Scientist: A tryptophan lies among the strands of this site on a Lactobacillus DUF3850 domain-containing protein, and our binder is a nanobody.

The target is: MEKKTRKVLEKPRGVHILKIQPEYFRAQAEGKKNFEIRKNDRNFNVGDELWLREYDPKAEAYTENSLVVKVTYITSYMQQKDYVVLGTKLEAFVCSRCHDECEPEETTKLSNGEYICDFCKFILKEDEQ

The starting nanobody, numbered sequentially along its chain, is: EVQLVESGGGLVQPGGSLRLSCAASGFTIRNYIMGWFRQAPGQEREFVALIVGGGRFRDYSDSARGRFTISRDNAKNTVYLQMNSLKPEDTGVYFCAALDYRYDVLPENYEYWGQGTQVTVSS

Predicted complex (target, then binder):
Amino acid sequence: MEKKTRKVLEKPRGVHILKIQPEYFRAQAEGKKNFEIRKNDRNFNVGDELWLREYDPKAEAYTENSLVVKVTYITSYMQQKDYVVLGTKLEAFVCSRCHDECEPEETTKLSNGEYICDFCKFILKEDEQ
Amino acid sequence: EVQLVESGGGLVQPGGSLRLSCAASGFTIRNYIMGWFRQAPGQEREFVALIVGGGRFRDYSDSARGRFTISRDNAKNTVYLQMNSLKPEDTGVYFCAALDYRYDVLPENYEYWGQGTQVTVSS
Repeated sequence: MEKKTRKVLEKPRGVHILKIQPEYFRAQAEGKKNFEIRKNDRNFNVGDELWLREYDPKAEAYTENSLVVKVTYITSYMQQKDYVVLGTKLEAFVCSRCHDECEPEETTKLSNGEYICDFCKFILKEDEQ
Repeated sequence: EVQLVESGGGLVQPGGSLRLSCAASGFTIRNYIMGWFRQAPGQEREFVALIVGGGRFRDYSDSARGRFTISRDNAKNTVYLQMNSLKPEDTGVYFCAALDYRYDVLPENYEYWGQGTQVTVSS
């Protein structure tokens, strides 16, 4: 009865790592988008965190940008089969230079599209001198 | 050139604690997702914990959550795994591994691996 099969690597419940295309990343980062529509191929729950990693499909590569949102609400109302709407709240950015989590209010978007923390912003100003 | 060297393993009784260390050389861990994996006898290697950037984002397997804590000291280029409330099923070889920040978080994408340190939990 008990299965002794090989253990598949699983992410612990409460944390999900997802790709997000640049347009949608920018909308989340700017506070214009506070939801995600996803196939529920995971066990999403309210209170879970989503680490949204910006992925450029043209370059077929991740960028240096990512952010963390918390799932605040879940509904399948009027969705296609197996799809859910996840309400999200932006919790943090991950600095593209130092990779520390930083508060949204302590994060700056550079002209090149990078999101950096206050410390890395200070370092850039010193290097420019 | 690149090396990950684990230490701190040993024999411990159930309920005991161990702190594993992973010293990295040849690269800066700050720019990598660092992880711990373990392999029990006769089993496949399994994920235990990972840590990103400055250490505020951390993730754990179900078996590790609440008992183990991953941490890092970027100045010492070292990653740690504090293991508390150890159980016999935690027995195995523990590996430190590094994943380039730009790849999917999957076991096969971890680029650098240490040789492992043995942890044995038995009475």

Colleague: Every structure and effect here comes from comparing computed predictions, not from measurement.

Scientist: In the binder's CDR2, V52 rests against that tryptophan, target W51. Does V52W favour or disfavour binding?

Colleague: It disfavours predicted binding. The candidate has no reliable placement on the target, so I can only infer that a bulky indole crowds the space valine fits.

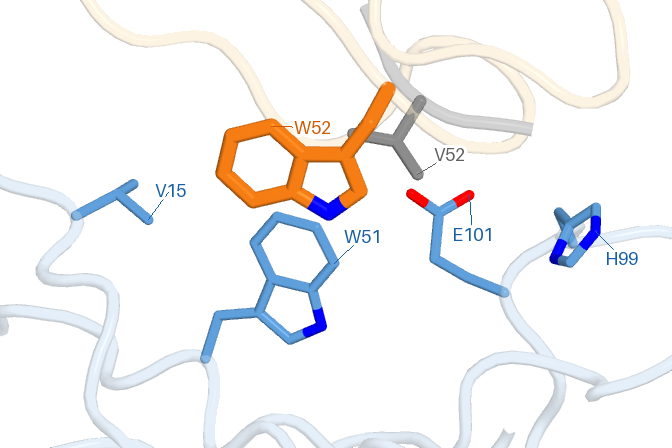
V52W beside target W51, H99 and E101, with the old side chain gray, the new one orange and target residues blue. Each close-up shows one of several predicted models, with close polar atoms joined by dashes; only those that persist from model to model count as bonds in the text.

Scientist: Binder I33 and Y101 both touch target W51. Y101 also meets H99 and hydrogen-bonds to S66. Binder Y101 and Y103 make backbone hydrogen bonds with target R53, and D104 touches and hydrogen-bonds to target Y62. How would I33L, Y101R, Y103Q and D104F together change engagement?

Colleague: They greatly weaken modelled engagement, leaving no dependable pose. Losing the ring at 101 or the carboxylate at 104 could matter, but neither is isolated.

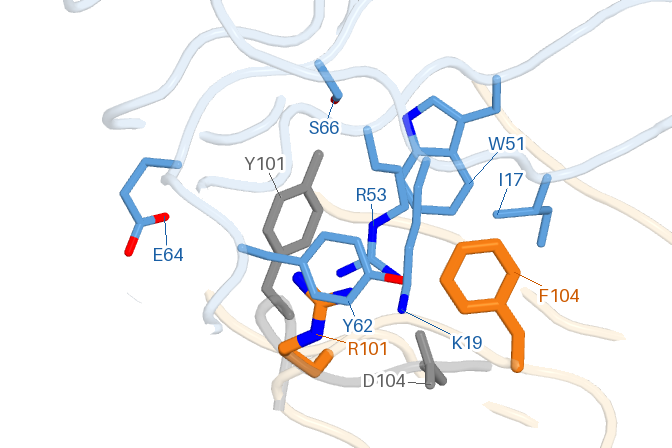
Y101R and D104F laid onto the earlier pose, near target W51, R53, Y62 and S66.

Scientist: Binder R30 touches target C98 and hydrogen-bonds to its backbone, G54 makes a backbone hydrogen bond with target D100, D59 grazes target V15, and R102 leans on target E64. Do R30Q, G54A, D59N and R102S damage binding?

Colleague: They do; predicted binding suffers. The pose is uncertain, and the contacts cannot tell us which replacement is responsible.

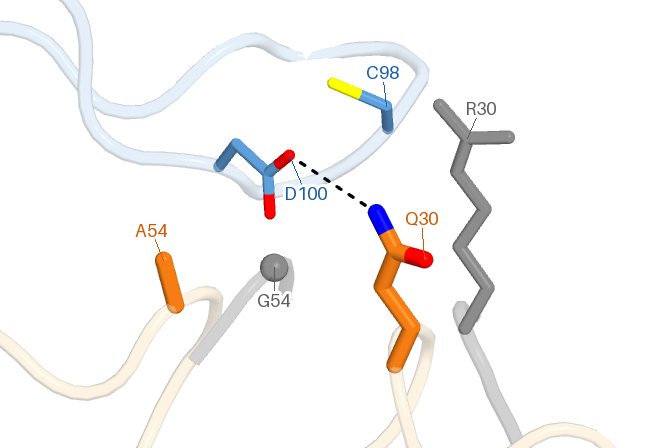
R30Q and G54A with target C98 and D100.

Scientist: In CDR2, F57 lies against target V15, W51, V68 and E101, with a backbone hydrogen bond to E101. Does F57I favour or disfavour binding?

Colleague: It favours predicted binding, and this candidate becomes the working design. Isoleucine keeps those contacts, although binder G54 loses its bond to target D100. The contacts alone don't explain the gain; perhaps a compact, branched side chain fits this largely hydrophobic patch more comfortably.

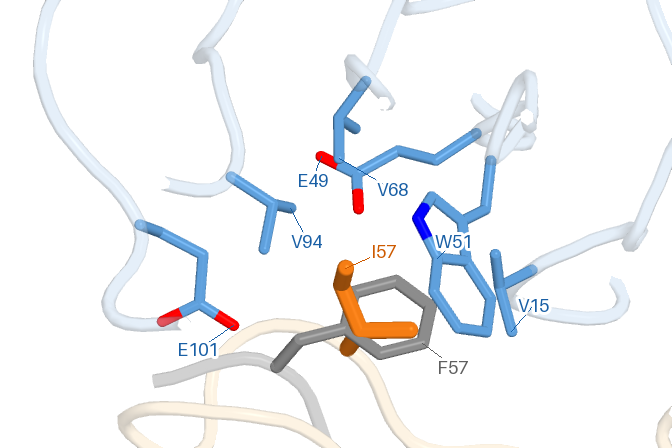
F57I among target V15, W51, V68 and E101.

Scientist: In CDR3, D104 touches and hydrogen-bonds to target Y62. How would D104E change engagement?

Colleague: It leaves modelled engagement about the same. The longer acid keeps Y62 and reaches target K19 for a salt bridge, while binder N31 gains a hydrogen bond to target H99. The cost of ordering a longer side chain may offset those gains. The working design keeps D104.

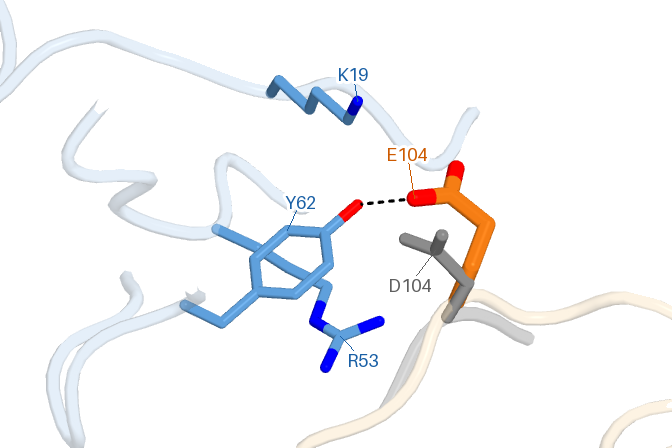
D104E with target K19, R53 and Y62.

Scientist: Binder Y101 sits against target W51 and H99, with its backbone bond to R53. Does Y101H damage binding?

Colleague: It doesn't; predicted binding is stable. Histidine retains R53 and H99 but gives up W51, suggesting that a smaller ring suffices. With no clear gain, Y101 stays.

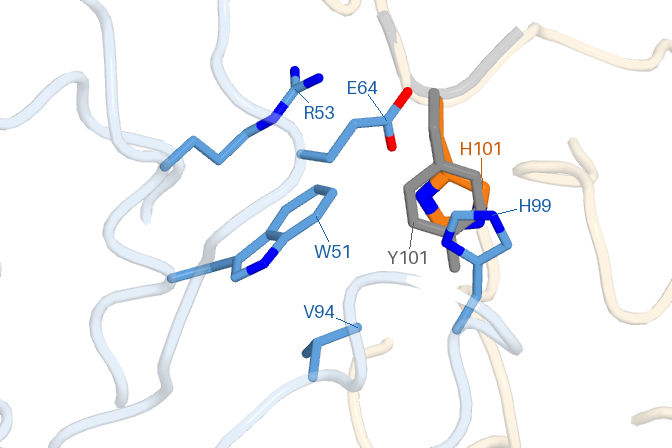
Y101H near target W51, R53 and H99.

Scientist: Binder V52 contacts target W51. More faintly, N31 brushes target R97, C98 and H99, G55 brushes target E101, and R102 skims target R53, Y62 and E64. Do N31Y, V52H, G55K and R102V favour or disfavour binding?

Colleague: They strongly disfavour predicted binding, and no convincing arrangement emerges. Larger side chains at 31, 52 and 55 may crowd the interface, though their effects are inseparable here.

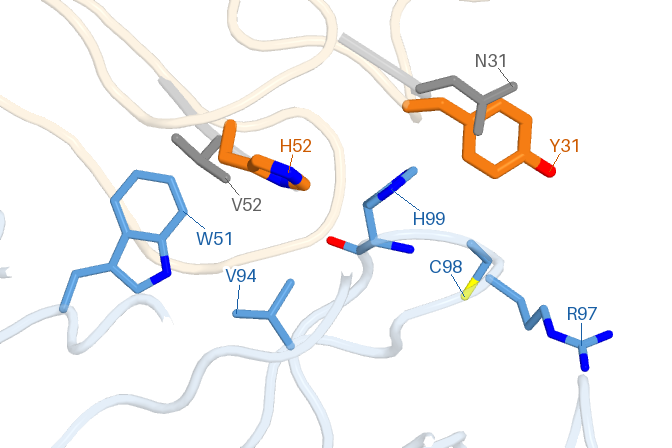
N31Y and V52H laid onto the earlier pose, beside target W51, R97, C98 and H99.

Scientist: Binder I57 touches target V15, W51, V68 and E101, with the backbone bond to E101. How would I57M change engagement?

Colleague: It weakens modelled engagement. Methionine loses V15 while keeping the rest, and neighbouring binder R56 loses a salt bridge to target E49. A flexible, unbranched chain may fill the patch less snugly.

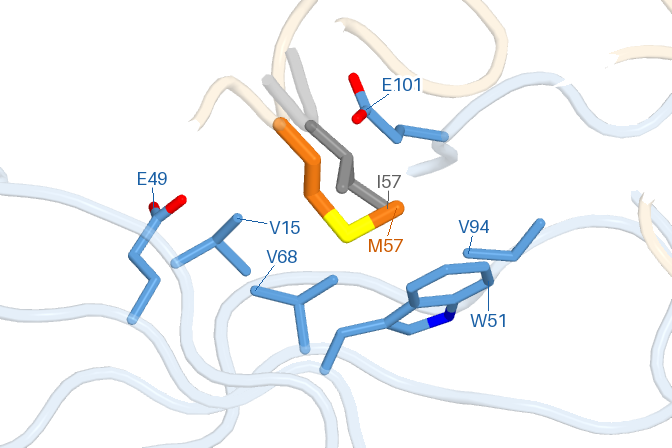
I57M with target V15, E49, W51 and V68.

Scientist: Binder V52 meets target W51, I57 covers that same patch, Y103 has its backbone bond to target R53, and D104 holds target Y62. Do V52A, I57F, Y103A and D104L damage binding?

Colleague: They do; predicted binding suffers badly, with no trustworthy pose. Restoring phenylalanine undoes an earlier gain, and leucine's side chain cannot hydrogen-bond to Y62, but each replacement's share is unknown.

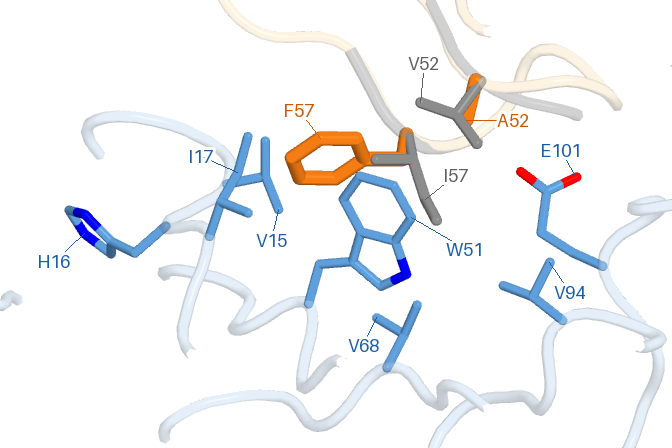
I57F and V52A laid onto the earlier pose, near target V15, W51 and V68.

Scientist: Staying with binder I57, against target V15, W51, V68 and E101, does I57W favour or disfavour binding?

Colleague: It strongly disfavours predicted binding, and the placement becomes unreliable. Tryptophan is probably too large, consistent with isoleucine outperforming phenylalanine.

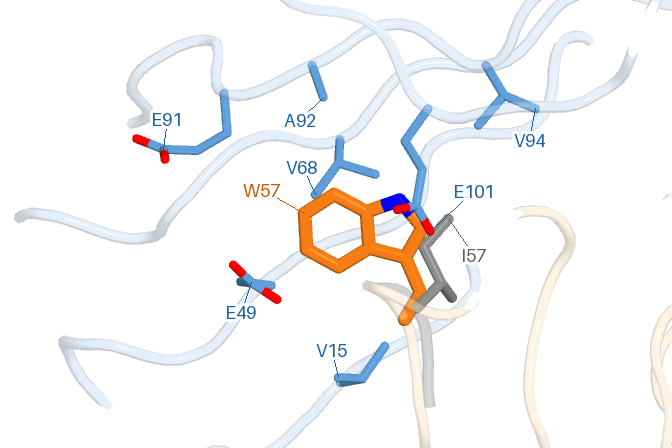
I57W beside target V15, V68 and E101.

Scientist: In the working design, CDR2's R56 forms salt bridges with target E49 and E91, and touches E101 with a backbone hydrogen bond too. How would R56K change engagement?

Colleague: It leaves modelled engagement essentially unchanged. Lysine only rests against E101, so those salt bridges appear dispensable, perhaps because water competes for the charges. R56 stays in the working design.

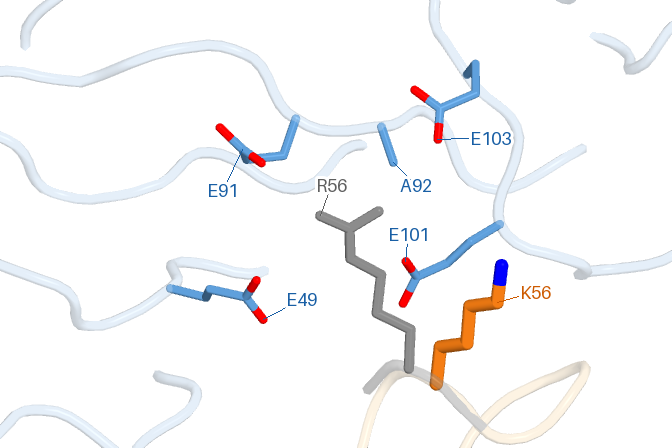
R56K with target E49, E91 and E101.

Scientist: Back in CDR3, Y101 contacts target W51 and H99 and bonds to R53. Does Y101S damage binding?

Colleague: It does; predicted binding suffers. Serine keeps only the backbone bond to R53. Since histidine is tolerated without touching W51, the likelier cost is losing a ring against H99.

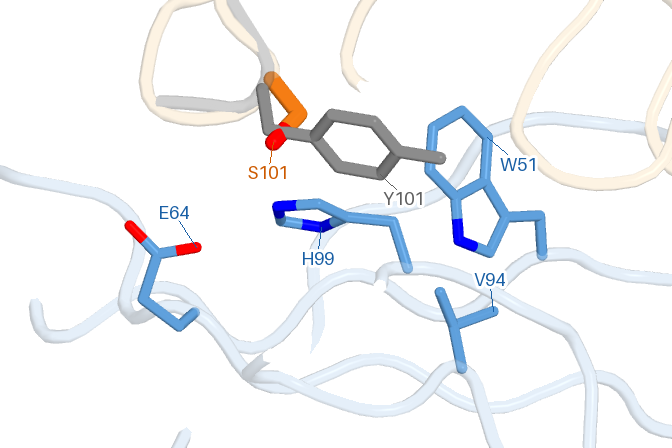
Y101S near target W51 and H99.

Scientist: Binder R56 engages target E49, E91 and E101, and I57 covers the hydrophobic patch. CDR3's N109 and E111 make no lasting contact. Do R56G, I57F, N109S and E111L favour or disfavour binding?

Colleague: They strongly disfavour predicted binding, leaving the pose unresolved. Glycine might loosen CDR2 beside the less suitable phenylalanine, although the CDR3 replacements could also contribute.

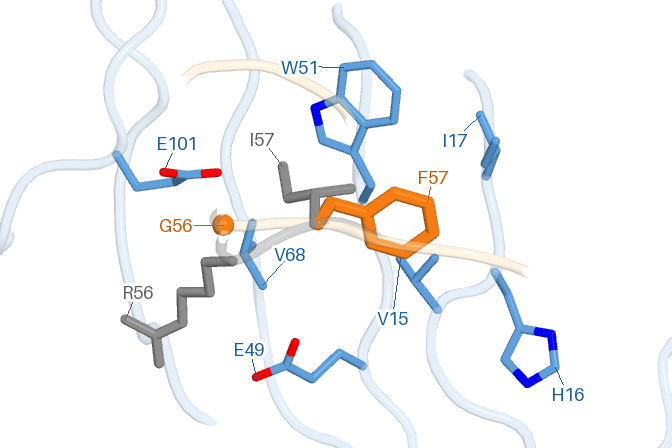
I57F and R56G laid onto the earlier pose, with target E49, W51, V68 and E101.

Scientist: Binder V52 touches target W51, R56 engages target E49, E91 and E101, Y103 bonds to target R53, and D104 holds target Y62. How would V52N, R56S, Y103E and D104E change engagement?

Colleague: They strengthen modelled engagement, and all four enter the working design. N52 keeps W51 and adds a hydrogen bond to target H99's backbone. S56 gives up the salt bridges but touches and hydrogen-bonds to E101. Binder E103 preserves the backbone bond to R53, while E104 rests against Y62 without the hydrogen bond and forms a salt bridge with target K19.

Elsewhere, binder R30 and N31 gain hydrogen bonds to target C98's backbone and H99 respectively, and binder L50 meets target I17, while I57 lets go of target E101. Small polar residues in CDR2 may suit the strand around H99 and E101, but no single replacement earns the credit, and D104E alone makes little difference.

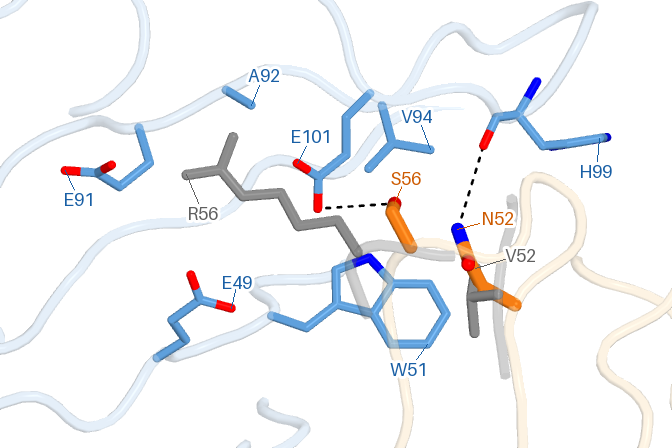
R56S and V52N with target E49, W51, H99 and E101.

Scientist: In CDR1, I33 leans on target W51. Does I33P damage binding?

Colleague: It does; predicted binding suffers severely, and no credible pose remains. Proline restricts the backbone and removes its amide hydrogen, which may distort the loop and its contact with W51. I33 stays.

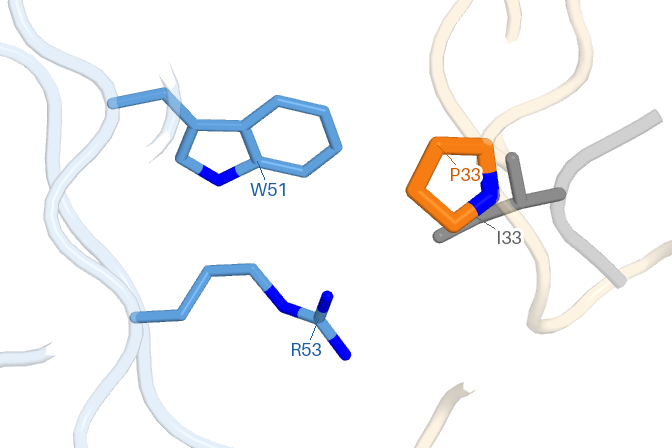
I33P beside target W51 and R53.

Scientist: Which design comes out best overall?

Colleague: The one carrying V52N, R56S, F57I, Y103E and D104E. Its predicted binding is far better than the start's, with moderate confidence in the interface.

Its sequence is: EVQLVESGGGLVQPGGSLRLSCAASGFTIRNYIMGWFRQAPGQEREFVALINGGGSIRDYSDSARGRFTISRDNAKNTVYLQMNSLKPEDTGVYFCAALDYREEVLPENYEYWGQGTQVTVSS

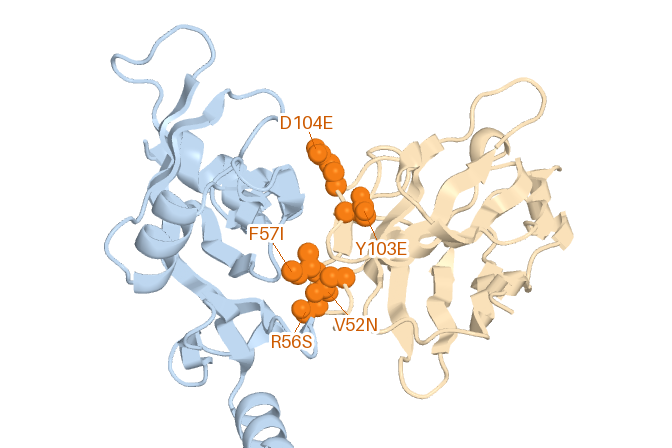
The whole final complex, with the target pale blue, the binder pale orange and side chains that differ from the start as orange spheres.

Scientist: So what does this target want from a binder?

Colleague: The predictions favour modestly sized side chains around target W51: isoleucine at binder 33, isoleucine at 57 reaching target V68, and valine or asparagine at 52. They favour a ring at binder 101, tyrosine or histidine, against target H99, and an acid at 104 beside target Y62, with glutamate also reaching K19.

Hydrogen bonds surround that core. Binder R30, N31, N52, G54 and S56 engage the target stretch from C98 to E101, while binder 101 and 103 make backbone bonds with target R53. Position 56 does not appear to need a positive charge.

The predictions argue against tryptophan at 52 or 57, methionine or phenylalanine at 57, serine at 101 and proline at 33. Hydrophobic residues at 104 are suspect too, though they appear only alongside other replacements.